User: The target is a molybdenum hydroxylase accessory protein of the YgfJ family, from Cyclobacteriaceae, possibly just one domain of it. The binder is a nanobody, and both chains are numbered sequentially, without antibody numbering.

Target: MDKFPIGIIILAAGGSLRLGQPKQLLAYEGKTLLENAINAGRESKAIDCVVVLGGNEEVIRKQLDLKHTWVISNPDWEKGMSASLRLGLKLLITKRSLDAVLLMLVDQPFVDATLLDKMMTKWVNNGKGIVACAYQNTLGVPAIFGKEYFPELLALSDAEGAKKVIYSHPLETMAIDFPLGIVDVDTQQDYEKLLRKS

Starting nanobody: QVQLAETGGGLVQPGGARTLSCAASESIGGNWLLGWYRQAPGKPRELVAEISSFGSTNYGDSLKGRFTISRDNAANTVNLQMNNLAPEDTALYYCNAKRFTDSGVDDYWGQGTQVTVSS

The predicted pose of the binder on its target:
């Protein structure tokens, strides 16, 4: 199975404050949300995959065996998602020569290896810019950024997100329809709704 | 600012084993990558092994199986178990710690410990 020179960053550093328990450890279809995200990355054609933890790190470390996945902790996770993105990107580019990075979250349970492979194939075949997912009349994560965008990702302020980079480059951005991307887990109600659909 | 102290080097017979240890002067957290590199005379420095705070490992080509890296987060140490040593393993072995921060990657090196495999 040929691998793309694309590394995956799984952002899993949030504290889950609205949920009241670690969303990374929520059970869904026999595994935790974090394990499902890791499996999606591992089963994809990406050459490498890293996880960024922060909030709830000690509970996660005690409950999950993460020895087979590159994991880094962001001690500044409370600054926001962009701090965690910068840390994950630095780890990946230190470890590997990459042509692109794919950014994904732990709280979108319908992201799987099939979607990730479709995104990477589209990225390789179509100009090697940005590939983003389209849902709810917006573009967002999961998203692939060619290496020419790494400086912009690293320059994001704490108040900014990867969406800023996507919308700054409309001519270089391709979309993949992913209507299930609207489903994310942020509250207990979201989680209960997810369980009723499965 | 982090000081890295290597121990365990020295002379060893072919086929022998040796454990290198590296102690960090400060607490090494989850945003740190620890590892061992080596440099033989006339050759560039190369990765031997690296390990994350969660136990993920990466080894230089053809070294997996003979060399094993481990990390004790409570003791702030990283160890390299080397088995079935051969003359081509003769090198200066360096402990390395990389700290990942918002501003960049801070890279710390020990002074090195010599391993010499006599024929």
């Amino acid at each position: 199975m040929d691998k793309f020179p694309i590394g995956i960053i799984i952002l899993a550093a949030g504290g889950s404050l609205r949920l009241g328990q670690p969303k990374q450890l929520l059970a869904y279809e026999g595994k935790t949300l974090l394990e499902n995200a890791i499996n999606a990355g591992r089963e994809s054609k990406a050459i490498d995959c890293v996880v960024v933890l922060g909030g709830n790190e000690e509970v996660i470390r005690k409950q999950l065996d993460l020895k087979h996945t590159w994991v880094i902790s962001n001690p500044d996770w409370e600054k926001g998602m962009s701090a965690s993105l910068r840390l994950g990107l630095k780890l990946l580019i230190t470890k590997r020569s990459l042509d692109a990075v794919l950014l994904m979250l732990v709280d979108q349970p319908f992201v799987d290896a099939t979607l990730l492979d479709k995104m990477m194939t589209k990225w390789v075949n179509n100009g090697k810019g940005i590939v983003a997912c389209a849902y709810q009349n917006t573009l967002g994560v999961p998203a692939i950024f060619g290496k020419e965008y790494f400086p912009e990702l690293l320059a994001l302020s704490d108040a900014e997100g990867a969406k800023k980079v996507i919308y700054s480059h409309p001519l270089e951005t391709m979309a993949i329809d992913f209507p299930l991307g609207i489903v994310d887990v942020d509250t207990q109600q979201d989680y209960e709704k997810l369980l009723r659909k499965s | 600012q982090v000081q890295l102290a290597e121990t365990g080097g020295g002379l060893v017979q072919p086929g022998g084993a040796r454990t290198l240890s590296c102690a960090a002067s400060e607490s090494i957290g989850g945003n740190w990558l620890l590892g061992w590199y080596r440099q033989a005379p006339g050759k560039p420095r190369e990765l031997v092994a690296e390990i994350s705070s969660f136990g993920s490992t990466n080894y230089g080509d053809s070294l997996k199986g003979r060399f094993t890296i481990s990390r004790d987060n409570a003791a702030n140490t990283v160890n390299l178990q080397m088995n079935n040593l051969a003359p081509e393993d003769t090198a200066l072995y360096y402990c390395n710690a990389k700290r990942f921060t918002d501003s960049g990657v801070d890279d710390y090196w020990g002074q090195g410990t010599q391993v010499t495999v006599s024929s």

What is the site like?

Expert: It centres on a target strand carrying W70, V71, I72 and S73. Helices alongside supply leucines and basic residues, including R61, R86, K90 and K95. The structures and binding effects described here may be plausible, but all are computed, not measured.

User: The first variant combines S52D, F54Y and F100W. Binder S52 rests against target W70, F54 against target L53, E57, R61, L66 and V71, and F100 against target I72, L87, K90, L91 and T94. What happens?

Expert: The combination is predicted to be strongly damaging, and no reliable binding pose emerges. Added charge or bulk may disrupt these close contacts, but no single substitution can be blamed.

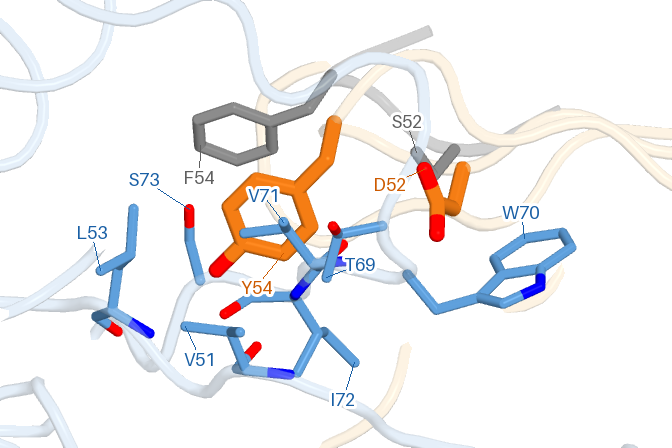
F54Y and S52D overlaid on the parent's pose near target L53, W70 and V71, with old side chains gray, new ones orange and target residues blue. Throughout, dashed lines are the polar contacts of just the one model drawn; the description keeps to bonds found in a majority of the models.

User: What about G30P, E50P and T57H? Binder G30 makes a backbone hydrogen bond with target S73, while E50 contacts target W70 and T57 grazes it.

Expert: This set is predicted to be damaging, with an uncertain pose. Proline lacks an amide hydrogen and restricts the backbone, so either proline could be responsible.

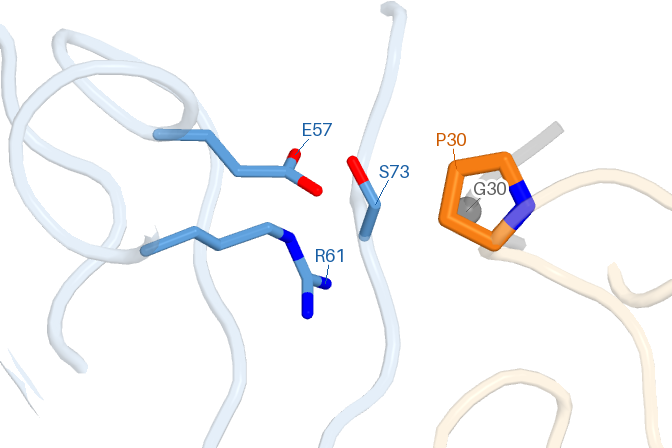
G30P with target E57, R61 and S73.

User: And T57V alone, at that glancing contact with target W70?

Expert: It is predicted to be tolerated, with little change, so the parent stays. Valine also just brushes W70, suggesting that the threonine hydroxyl contributes little.

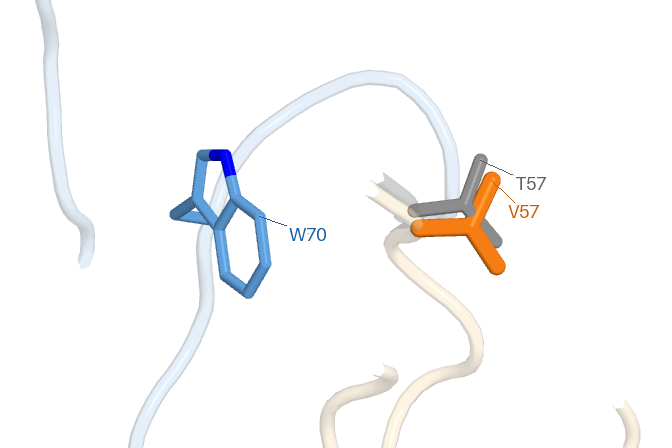
T57V beside target W70.

User: Next come E50Y and S56Y. Both original residues touch target W70, and binder S56 also hydrogen-bonds to the backbone of target K67 and T69.

Expert: The pair is predicted to be severely damaging. The binder has no dependable placement, perhaps because the rings crowd W70.

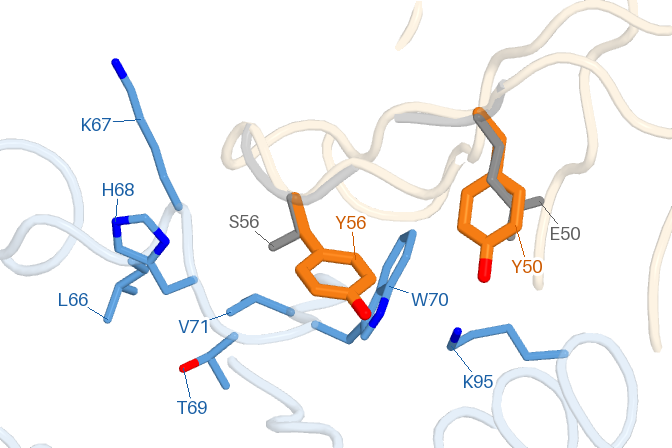
S56Y and E50Y overlaid on the parent's pose near target K67, T69, W70 and K95.

User: How about S52A with F100W? The serine touches target W70, and the phenylalanine lies among target I72, L87 and L91.

Expert: The prediction is again strongly damaging, without a trustworthy pose. Both failed variants containing F100W make its larger ring a suspect, but both also alter binder S52.

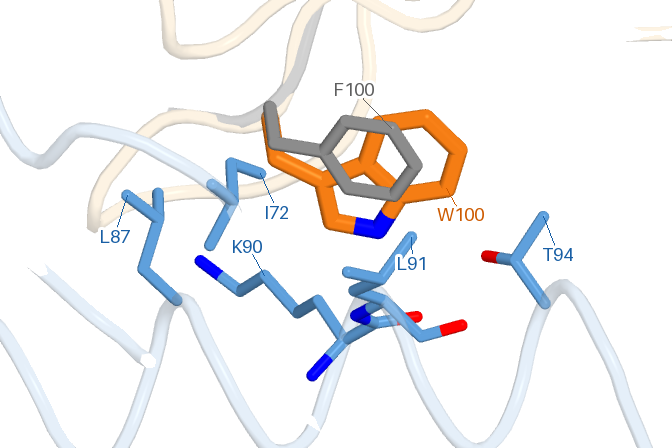
F100W overlaid on the parent's pose near target I72, L87, K90, L91 and T94.

User: What does E50Y do alone, replacing the glutamate against target W70?

Expert: Even alone it is predicted to be highly damaging, leaving the pose unresolved. Tyrosine may be too bulky here, and it removes a negative charge near target K95.

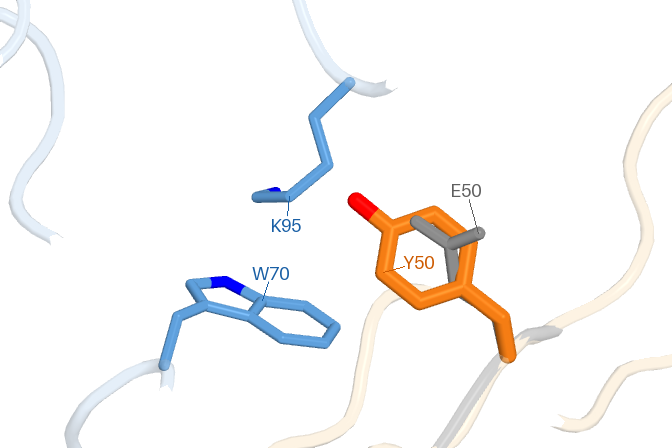
E50Y overlaid on the parent's pose beside target W70 and K95.

User: And S53A? Binder S53 hydrogen-bonds to target R61 through its backbone.

Expert: This small substitution is predicted to be very damaging, and no credible pose results. Alanine could keep a backbone bond, so that contact does not explain it. The hydroxyl may support the loop or offer R61 a polar partner.

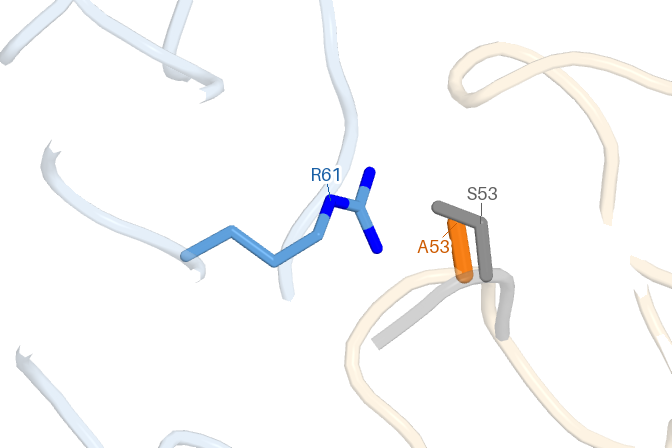
S53A overlaid on the parent's pose beside target R61.

User: What about L33I, where the binder's leucine leans on target W70?

Expert: It is predicted to be strongly advantageous, and this variant becomes the parent. Isoleucine reaches target I72 as well as W70. Binder F54 also gains I72, and binder D102 gains target A83, although hydrogen bonds to target K67 and K90 disappear. Branching closer to the backbone may improve the hydrophobic fit in this setting.

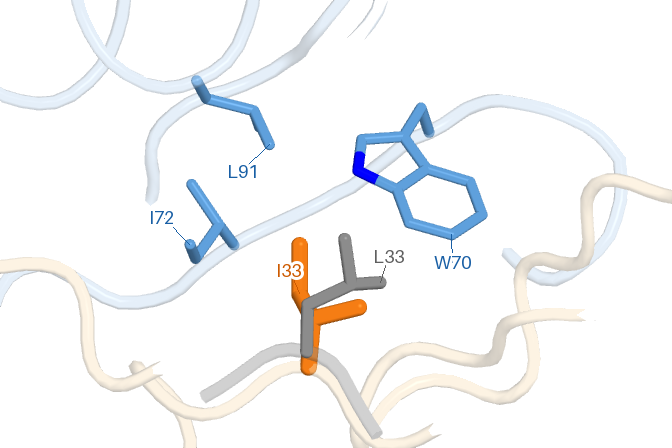
L33I with target W70, I72 and L91.

User: In this parent, binder F100 contacts target I72, K90, L91 and T94. How does F100L fare?

Expert: It is predicted to be markedly damaging. Leucine touches target I72, L87 and L91 but loses K90 and T94, and binder I33 loses I72. The smaller side chain probably cannot span the patch as the ring does.

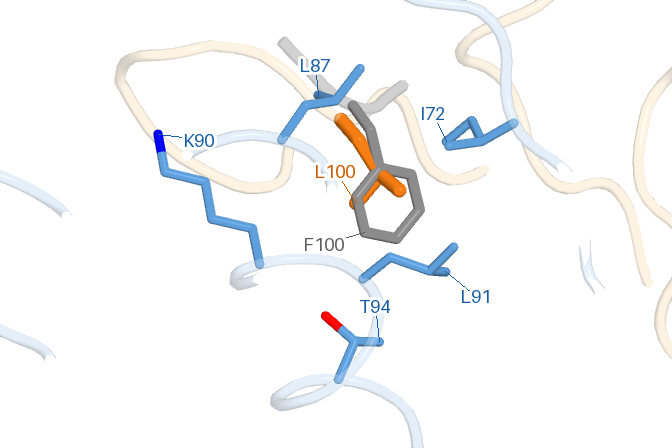
F100L among target I72, L87, K90, L91 and T94.

User: Now I33L, K98Q and G104S. Binder I33 touches target W70 and I72, K98 touches target T94, and G104 skims target K90.

Expert: Together they are predicted to be advantageous, and all carry forward. Binder Q98 hydrogen-bonds to target K95, E50 gains a salt bridge to that lysine, and F100 regains target L87. The restored leucine keeps only W70, and the new serine still skims K90. Removing a positive charge near K95 plausibly helps, though K98Q is not isolated.

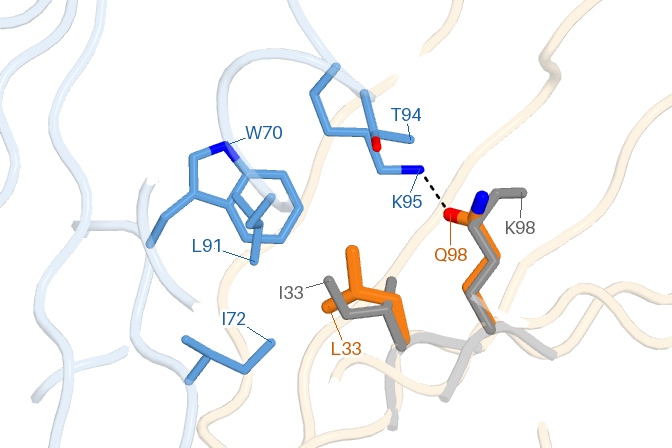
I33L and K98Q with target W70, I72, T94 and K95.

User: What about S56T? Binder S56 now touches target K67 and W70 and hydrogen-bonds to the backbone of target T69.

Expert: The predicted effect is neutral: it is tolerated but not kept. Threonine adds a hydrogen bond to the K67 backbone and packing against T69, apparently without net benefit.

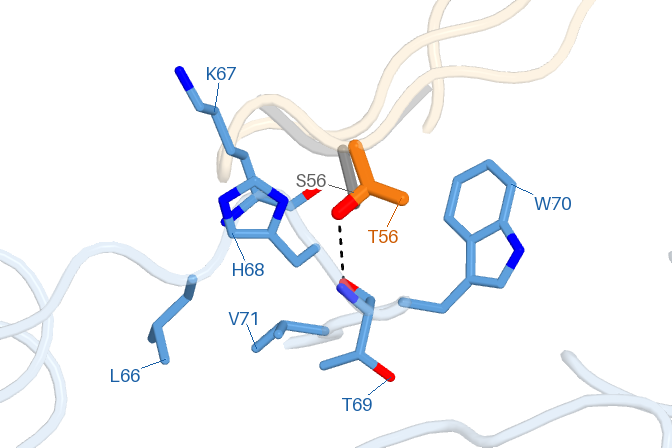
S56T beside target K67, T69 and W70.

User: Suppose S56T comes with S53E and G55A. Binder S53 now hydrogen-bonds to target R61 through both backbone and side chain, and G55 lightly touches target K67.

Expert: That variant is predicted to be heavily damaging. Glutamate makes a salt bridge to R61 in place of those bonds, alanine still grazes K67, and binder G30 loses its bond to target S73. Since S56T alone is tolerated, the longer glutamate or the loss of flexible glycine may distort CDR2.

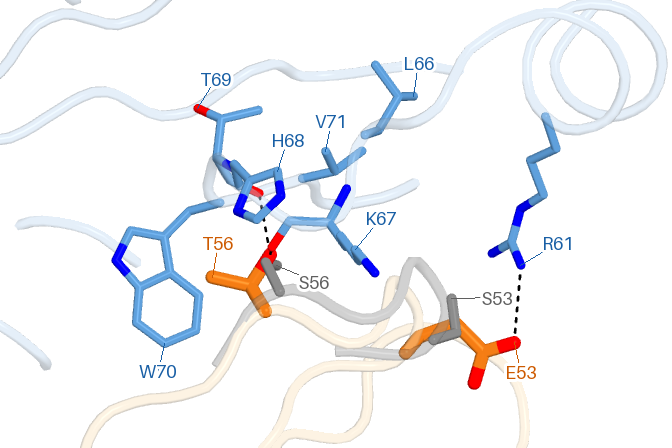
S56T and S53E with target R61, K67, T69 and W70.

User: And D102T? Binder D102 forms salt bridges with target K79 and R86 and touches target A83, but lies near the like charges of target D76 and D158.

Expert: Threonine is predicted to be damaging. It touches A83 and R86 but cannot form the salt bridges, which seem to outweigh any repulsion. Binder F54 also loses target I72, and F100 loses target L87.

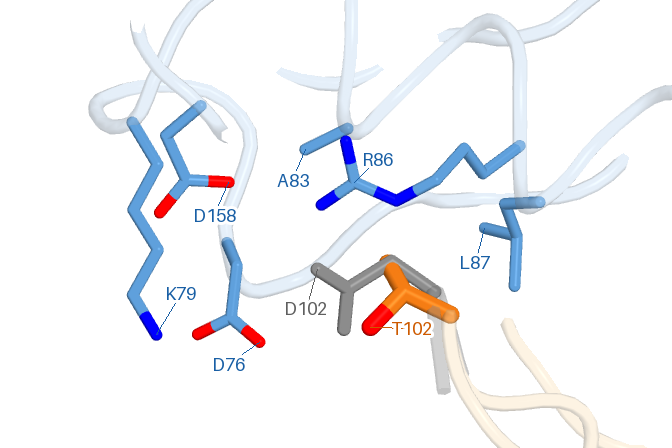
D102T among target D76, K79, A83, R86 and D158.

User: What about I28V with S56T? Binder I28 has no steady target contact, and S56 sits by target K67, T69 and W70.

Expert: This pairing is predicted to be advantageous and becomes the parent. Binder T56 hydrogen-bonds to the backbone of target L66, K67 and T69, and G30 gains further bonding to target S73. Valine makes no steady contact. Because S56T alone is neutral, I28V may act indirectly, perhaps by settling CDR1.

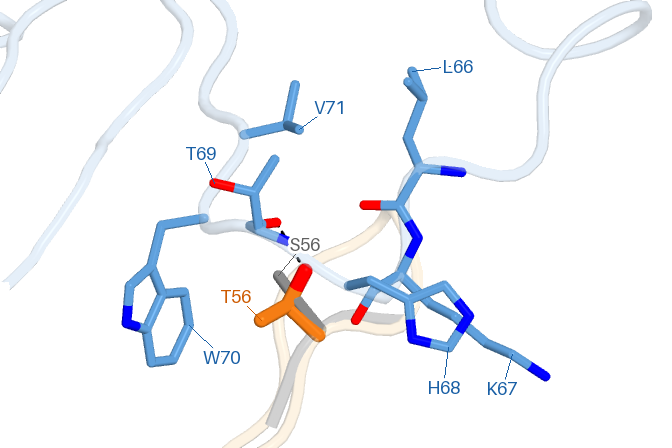
S56T with target L66, K67, T69 and W70.

User: Next are S53D and S103M. Binder S53 hydrogen-bonds to target R61, and S103 just reaches target K90.

Expert: They are predicted to be tolerated, with no real gain, and the parent is unchanged. Aspartate trades the hydrogen bonds for a salt bridge to R61, while methionine only brushes target R86 and K90. A short polar side chain seems acceptable at binder position 53.

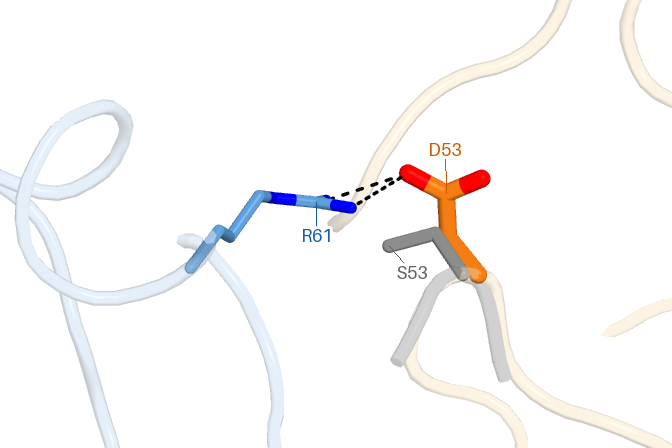
S53D beside target R61.

User: And L33I, T56S and Q98F? Binder L33 touches target W70, T56 bonds to the backbone of target L66, K67 and T69, and Q98 bonds to target K95.

Expert: These are predicted to be strongly damaging together. Phenylalanine touches target T94 but loses the K95 bond, serine loses K67 while bonding to the backbone of target V71, and isoleucine reaches only W70. Binder G30 also loses target S73. The lost polar contacts may explain the result, but the substitutions cannot be separated.

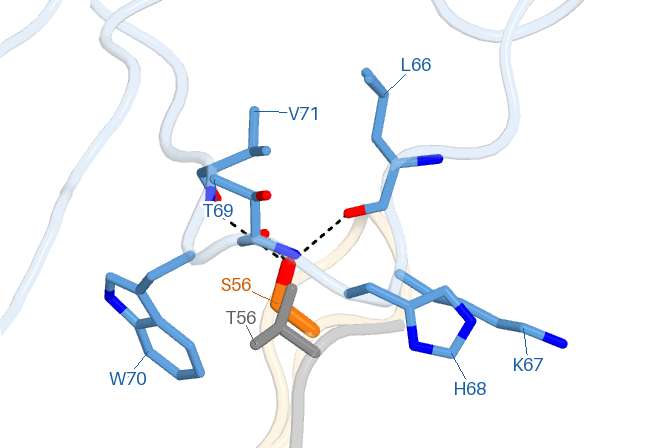
T56S with target L66, K67, T69, W70 and V71.

User: Which design is best overall?

Expert: The one carrying I28V, S56T, K98Q and G104S, with leucine restored at binder position 33. It is predicted to be far better than the start, and its interface is modelled with confidence.

Final nanobody: QVQLAETGGGLVQPGGARTLSCAASESVGGNWLLGWYRQAPGKPRELVAEISSFGTTNYGDSLKGRFTISRDNAANTVNLQMNNLAPEDTALYYCNAQRFTDSSVDDYWGQGTQVTVSS

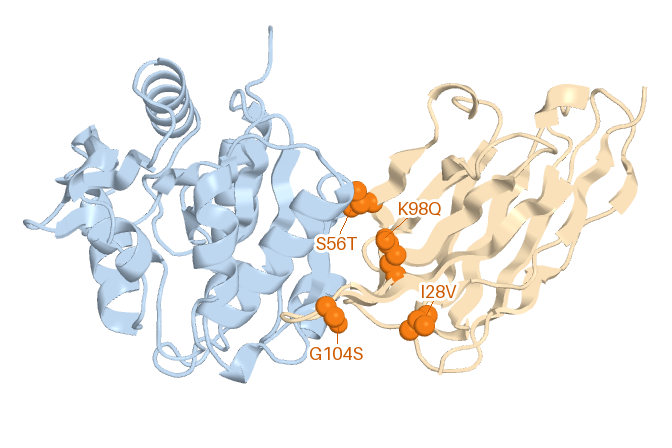
The final complex, with the target pale blue, the binder pale orange and side chains that differ from the start as orange spheres.

User: So what does this target want from a binder?

Expert: The predictions favor hydrophobic anchors bordered by polar contacts. Binder F54 sits against target L53, L66, V71 and I72, and F100 spans target I72, K90, L91 and T94. Binder L33, E50, S52, T56 and N58 surround target W70, with leucine or isoleucine at position 33 depending on context.

Around this core, they favor binder D102 for target K79 and R86, and E50 with neutral, polar Q98 for target K95. Serine or aspartate at binder position 53 suits target R61, and threonine or serine at 56 suits the target's loop backbone. Binder G30 holds target S73 through its backbone.

The substitutions to avoid, on these predictions, are E50Y, S53A, F100L and D102T. Prolines at binder positions 30 and 50, larger rings at the anchors, and changes to S52 or G55 are also suspect, though they appear only in combinations.